The target is NrdI, a flavodoxin-like protein from Wigglesworthia glossinidia brevipalpis. The site addressed here spans helices and loops, mixing hydrophobic side chains with several lysines.

Target sequence: MSVLVYFSSSSENTHRFVKKLCIPAKRIPLIDKKEFQIKSPYILVIPSYNNGILDTAVPHQVTNFLNTLHNKFFLKGVIGSGNKNFGVNFCIAGNIISKKYKVPLLYKFELLGTNKDVINVKNGINKFWKKLNLEKKNQNA

The starting design is an 89-residue minibinder: MSENKSLEELVEFLKNEKDLDYVMENADKIVSQLNKLILKFLEETDEEKIKKDQKDFDEVFELFGKFASKAEKKEKKKEKKKDKKEGHN

Predicted structure:
């Protein structure tokens, strides 16, 4: 069962970062009308849109994904990506989701992320799942 | 619905509640209560309390998953009824 769900723009920066994690993940499509449900606890990796300034900083594909009950209920954490040129709006989409759904904002990284970011995110995800006893997929592997 | 349930109270609510519409009407509050409890739990250091709460969180995930599945089935039945035209009394 996937424990990551992510959205990535046409730049593919977030997609490339998630691939470096080597953790099972599902991608919210950029231009796909097909809906999918997550039926187990997950962490969302999300970039910020519109330079982080407007009410649409959260990609509409993510907003639509979170409208279903399963996807809303099983969201347990968020990781934000952004551009530090946005200033105070750096990773604002992650902050918006964290505040709206009362989930921790586990990490923030810039653009493609660094190798240090990959290590920190992997360790943070593992610690978070271990605390909640939700690493059962790793135990069975 | 109470907005400040303990984890034990949330488990008991989901075990005993039979009214799907009531649960779905309060779904946002249930999600918020669960997530607030998880945030508090992340700071817990007592190993026995952690083990107990882990079991209770697992149970909340399972119980609410069943409600969500029932809600999905109910919505699909409503869509099928809308697609049918009842021409007979």
């Amino acid at each position: 069962m996937s424990v990551l769900v992510y959205f990535s723009s046409s730049s593919e920066n977030t997609h490339r970062f998630v691939k470096k994690l080597c953790i099972p993940a599902k991608r919210i499509p950029l231009i796909d009308k097909k809906e999918f449900q997550i039926k187990s606890p997950y962490i969302l990796v999300i970039p910020s849109y519109n330079n982080g300034i407007l009410d649409t900083a959260v990609p509409h594909q993510v907003t639509n994904f979170l409208n279903t009950l399963h996807n809303k209920f099983f969201l347990k954490g968020v990781i934000g990506s952004g551009n530090k040129n946005f200033g105070v709006n750096f990773c604002i989409a992650g902050n918006i989701i964290s505040k709206k759904y009362k989930v921790p904002l586990l990490y923030k990284f810039e653009l493609l992320g660094t190798n240090k970011d990959v290590i920190n995110v992997k360790n943070g995800i593992n610690k978070f799942w271990k605390k909640l006893n939700l690493e059962k997929k790793n135990q069975n592997a | 619905m109470s907005e400040n349930k303990s984890l034990e109270e949330l488990v008991e609510f989901l075990k005993n509640e039979k009214d799907l519409d009531y649960v779905m009407e309060n779904a946002d509050k249930i999600v918020s209560q669960l997530n607030k409890l998880i945030l508090k739990f992340l700071e817990e250091t007592d190993e026995e309390k952690i083990k107990k709460d882990q079991k209770d969180f697992d149970e909340v995930f399972e119980l609410f998953g069943k409600f969500a599945s029932k809600a999905e089935k109910k919505e699909k039945k409503k869509e099928k009824k809308k697609d049918k035209k009842e021409g007979h009394n």

The binder's second and third helices face a surface that runs from target L69, H70 and F73, past K76 and P104, to F128, K131 and L132. Nothing here is measured in a lab: every structure and outcome is computed. Each step is compared with the baseline, meaning the best design so far.

Problem: Is the target predicted to be bound less tightly after A27F+F41H+A68I?

Solution: No, about equally tightly, so the starting design remains the baseline. On helix 2, binder A27 only grazes target L69, whereas F27 lies against L69, K72 and F73. Binder H41 gives up the phenylalanine's contact with target L132 but hydrogen-bonds to the backbone of target K131. On helix 3, I68 adds target F73 to the alanine's partners, L69 and H70. The extra contacts bring no net benefit, though individual effects could be cancelling.

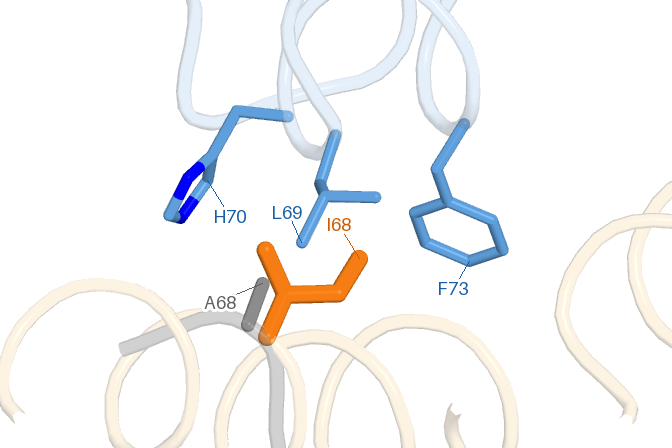
A68I beside target L69, H70 and F73, with the old side chain in gray, the new one in orange and target residues in blue. Each close-up shows one of several predicted models, with close polar atoms joined by dashes; the text counts only contacts that most of the models share.

Problem: Is F64W+E72S a predicted upgrade?

Solution: No, a downgrade, and both mutations are dropped. In binder helix 3, W64 meets the same target residues as F64, L69 and F73, while S72 loses the glutamate's faint contact with target Q37 and H70. Nearby, binder F61 and A68 lose target F74 and L69, respectively. The larger ring may disturb its neighbours, but the effects of the two mutations cannot be separated.

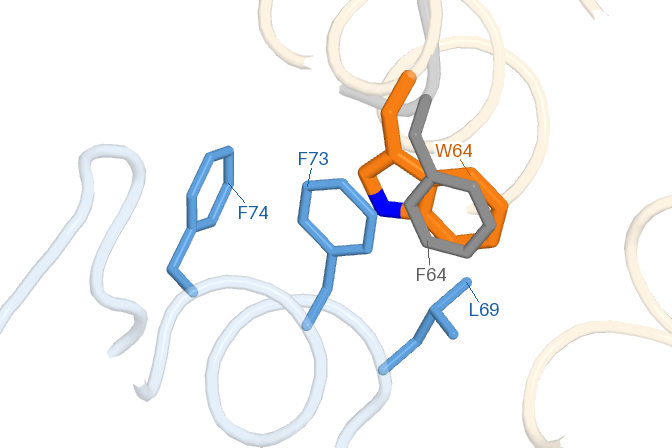
F64W with target L69, F73 and F74.

Problem: Compare L34T+F41H+F64M with the baseline: which is expected to bind more tightly?

Solution: The variant, slightly, and it becomes the baseline. On helix 2, binder L34 rests on target F73, while T34 just brushes K76. Binder H41 again trades target L132 for a hydrogen bond to the K131 backbone, and binder L42 gains a backbone hydrogen bond to that lysine. The flexible M64 keeps target F73 but releases L69. Histidine plausibly suits a spot offering both packing and a polar backbone, but it is also part of the neutral first step, so no single mutation earns the credit.

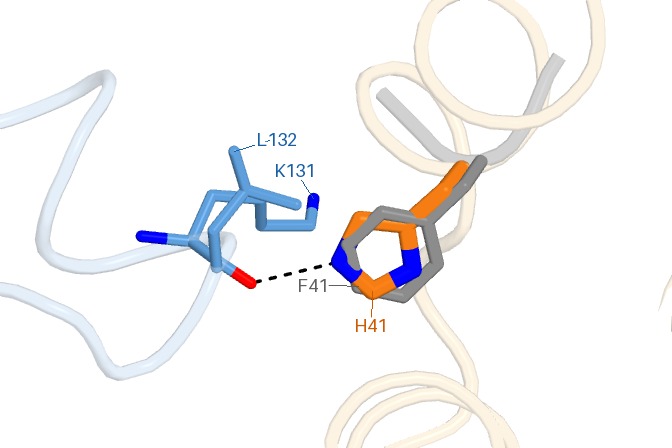
F41H with target K131 and L132.

Problem: Does S32Y leave the predicted affinity intact?

Solution: No, it drops slightly, and serine stays. Binder S32, on helix 2, hardly reaches target K102. Tyrosine lies against that lysine, but binder K36 loses its own contact with it, so the ring may simply replace an existing interaction.

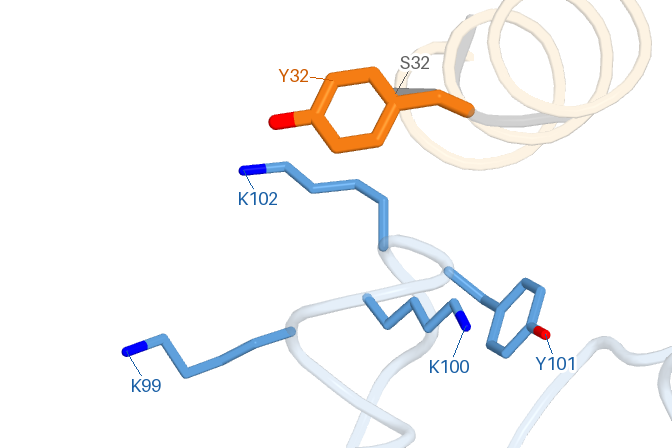
S32Y near target K99, K100, Y101 and K102.

Problem: Suppose H41S is introduced. What happens to binding?

Solution: It is predicted to weaken greatly, so H41 is kept. The histidine packs against target K131 and hydrogen-bonds to its backbone, while serine makes no lasting target contact. Binder I38 also loses target L132, and binder L42 loses target F128 and its backbone bond to K131. New contacts elsewhere do not compensate. Serine is polar but probably too short for this job.

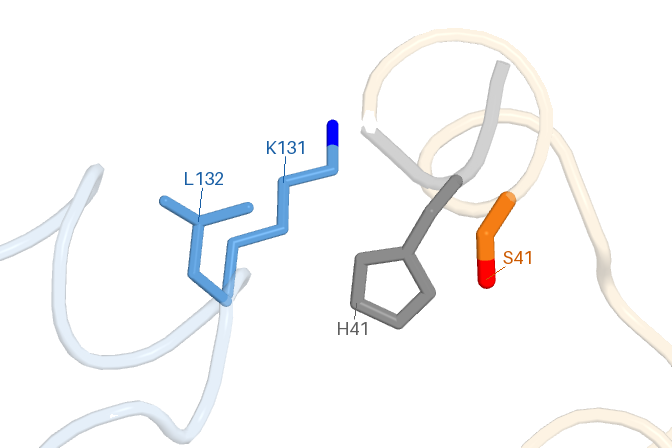
H41S with target K131 and L132.

Problem: Will the modelled grip on the target loosen after G65L+E72Q?

Solution: No, it stays about the same, and the baseline stands. Binder G65 and E72, both on helix 3, only skim the target. L65 reaches target K39 and F74, while Q72 hydrogen-bonds to target Q37 and rests against H70. The contacts do not explain why this fuller interface brings no gain.

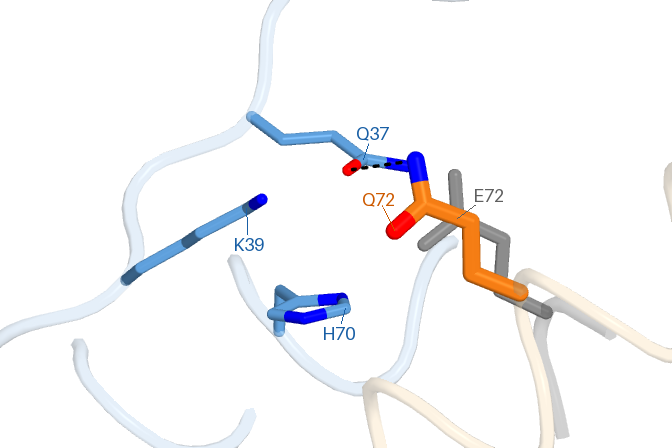
E72Q with target Q37, K39 and H70.

Problem: Does H41G count as an upgrade in the predictions?

Solution: No, it is a large downgrade and is discarded. Glycine keeps only a trace of the histidine's contact with target K131, without the hydrogen bond. Binder E44 loses its backbone bond to that lysine, and binder L42 again loses target F128. Together with H41S, this suggests that position 41 needs a substantial side chain to seat this end of helix 2.

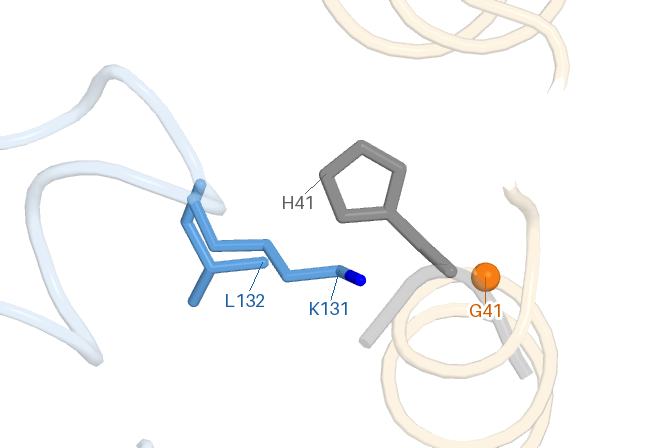
H41G with target K131 and L132.

Problem: Which is predicted to hold the target more tightly, A27F+D58E or the baseline?

Solution: The variant, and both mutations carry forward. Binder A27 touches only target F73 in this baseline, whereas F27 spans L69, K72 and F73. On helix 3, D58 has a salt bridge to target K137, and E58 has no persistent partner. An aromatic ring covering a largely hydrophobic patch is the tempting explanation, but A27F is not tested alone, and it brings no net gain in the first step's combination.

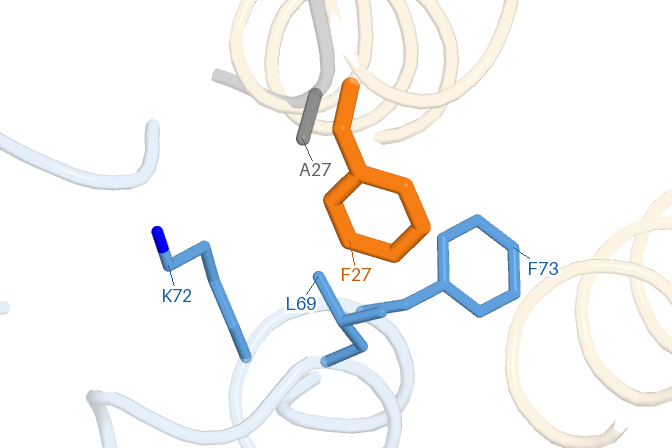
A27F with target L69, K72 and F73.

Problem: Is computed affinity preserved with I38W?

Solution: Yes, it is essentially unchanged, and I38 stays. From helix 2, the isoleucine contacts target K76 and L132. Tryptophan keeps both, adds target F128 and hydrogen-bonds to the K76 backbone. However, binder Q54 and F57 lose target L132, and binder K36 sits close to the like-charged target K102. The gains and costs may balance.

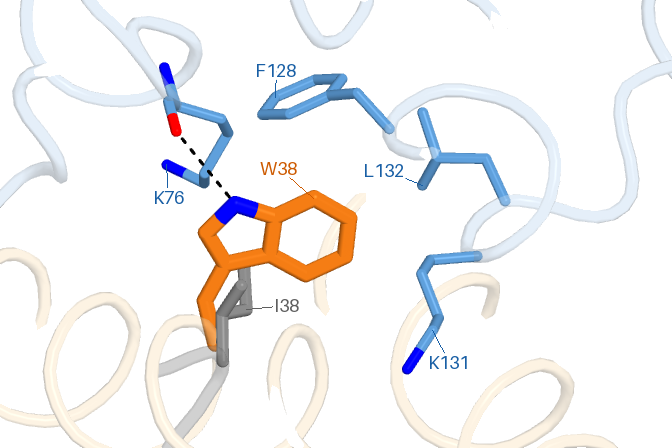
I38W with target K76, F128, K131 and L132.

Problem: Suppose the binder takes on T34M+L39M+Q54H. How does binding respond?

Solution: It is expected to weaken, so none is kept. Each new side chain retains its predecessor's partners: M34 meets target F73, M39 meets target P104, and H54, on helix 3, bonds to the target K131 backbone while touching L132 and N133. Elsewhere, binder L42 loses its backbone bond to target K131, and binder E72 comes near the similarly negative target E35. These indirect shifts may matter, but they single out no mutation.

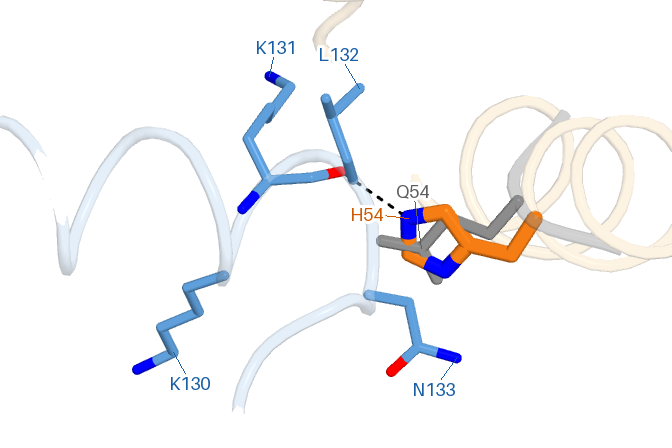
Q54H with target K130, K131, L132 and N133.

Problem: Should we expect looser binding after S6T?

Solution: No, predicted binding is about equally tight, and the baseline is unchanged. Binder position 6 lies in a loop where neither serine nor threonine keeps contact with the target, which fits the lack of effect.

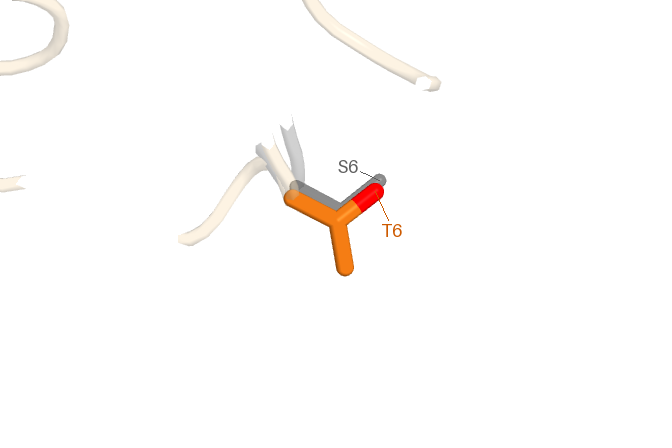
S6T, with no target residue close enough to be drawn.

Problem: Is E72R a computed upgrade?

Solution: Yes, a slight one, and it joins the baseline. Binder E72 hydrogen-bonds to target Q37 at this stage, while arginine instead forms a salt bridge with target E35. A long, positive side chain probably suits this acidic loop residue better than another negative charge does.

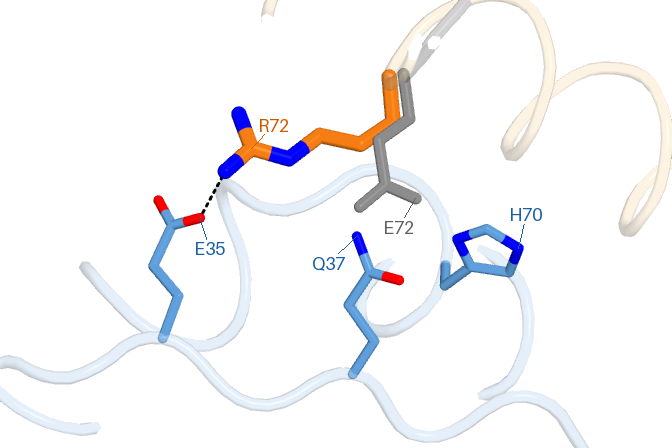
E72R with target E35, Q37 and H70.

Problem: Set F27V+G65N beside the baseline: which binds more tightly in the predictions?

Solution: Neither; they look equivalent, and the baseline stays. Binder V27 keeps target L69 but loses the ring's contacts with K72 and F73. Where binder G65 bonds to target H70 through its backbone, N65 bonds to H70 and the target K39 backbone, and touches F74. Either these gains offset the missing ring, or the ring matters less than its contacts suggest.

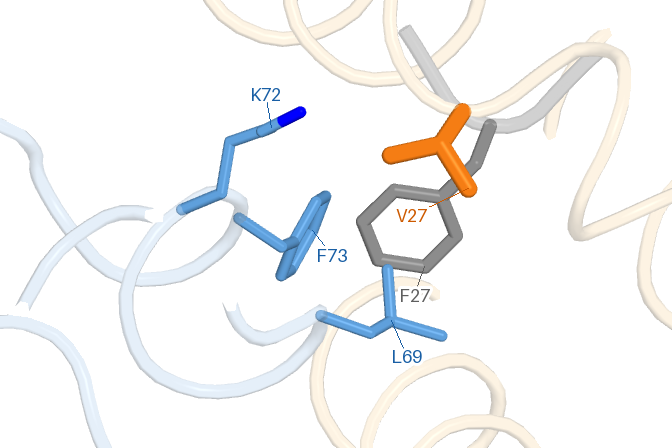
F27V with target L69, K72 and F73.

Problem: Does M64F+A68L leave the modelled affinity intact?

Solution: No, it falls sharply, and the pair is rejected. In the baseline, binder M64 rests on target F73, and binder A68 on target L69 and H70. The variant cannot be placed reliably on the target, so its contacts say little. Enlarging two residues one helical turn apart may overcrowd this face of helix 3.

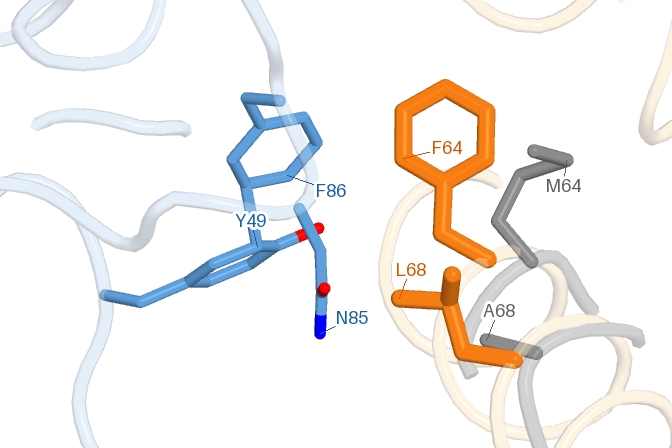
M64F+A68L, with the old binder laid onto the new pose and target Y49, N85 and F86 drawn.

Problem: What happens to binding if L39D is introduced?

Solution: It is predicted to become far weaker, so leucine stays. Binder L39, on helix 2, covers the nonpolar ring of target P104. With aspartate, no trustworthy binding arrangement emerges. A likely reason is that the mutation removes hydrophobic packing and puts a charge where it would have to shed water.

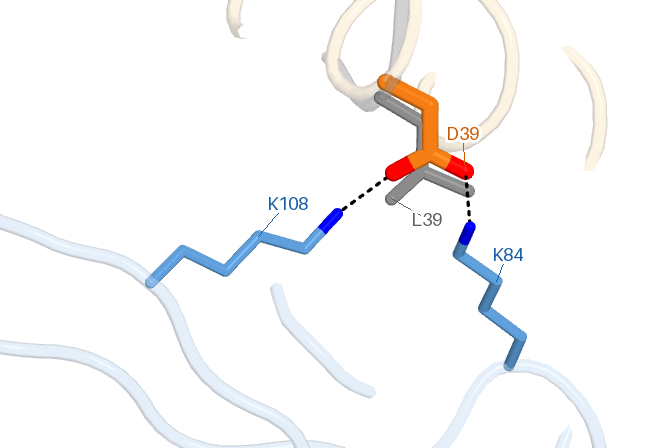
L39D, with the old binder laid onto the new pose and target K84 and K108 drawn.

Problem: Is the target predicted to be held less tightly with A68L alone?

Solution: No, about equally tightly, and A68 remains. Leucine keeps the alanine's contacts with target L69 and H70 and adds F73, while binder F61 loses target F74 and binder G65 loses its bond to H70. Since A68L is tolerated, the sharp drop with M64F+A68L points to F64, alone or together with L68. The starting design accommodates F64, even beside I68, so context probably matters.

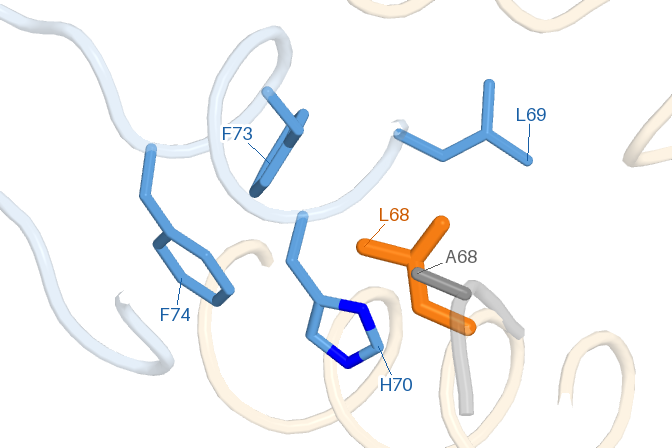
A68L with target L69, H70, F73 and F74.

The best design in the series carries A27F+L34T+F41H+D58E+F64M+E72R. It ranks far above the start in predicted binding, and its interface is modelled with confidence.

Final sequence: MSENKSLEELVEFLKNEKDLDYVMENFDKIVSQTNKLILKHLEETDEEKIKKDQKDFEEVFELMGKFASKARKKEKKKEKKKDKKEGHN

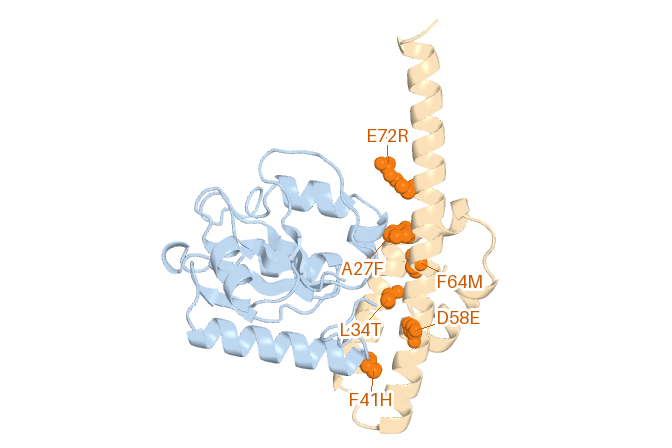
The whole final complex, with the target in pale blue, the binder in pale orange and side chains that differ from the start as orange spheres.

So what does this target want? On binder helix 2, the predictions favor a hydrophobic residue such as leucine at 39, over target P104, and a side chain at 41 large enough to reach target K131. Histidine offers both packing and a backbone hydrogen bond there. Binder L42, E44 and Q54 surround the same lysine, while binder N35 and I38 engage target K76.

Around target L69 and F73, the favored design presents a mostly nonpolar face made of binder M24, F27, V31, F61, M64 and A68. At the edge, arginine at binder 72 gives a small predicted benefit opposite target E35.

The predictions argue most strongly against serine or glycine at binder 41, aspartate at 39, and F64 paired with L68, and mildly against tyrosine at 32. Extra bulk at binder 38, 65 or 68 can be tolerated, but the added contacts bring no predicted gain in the variants tried.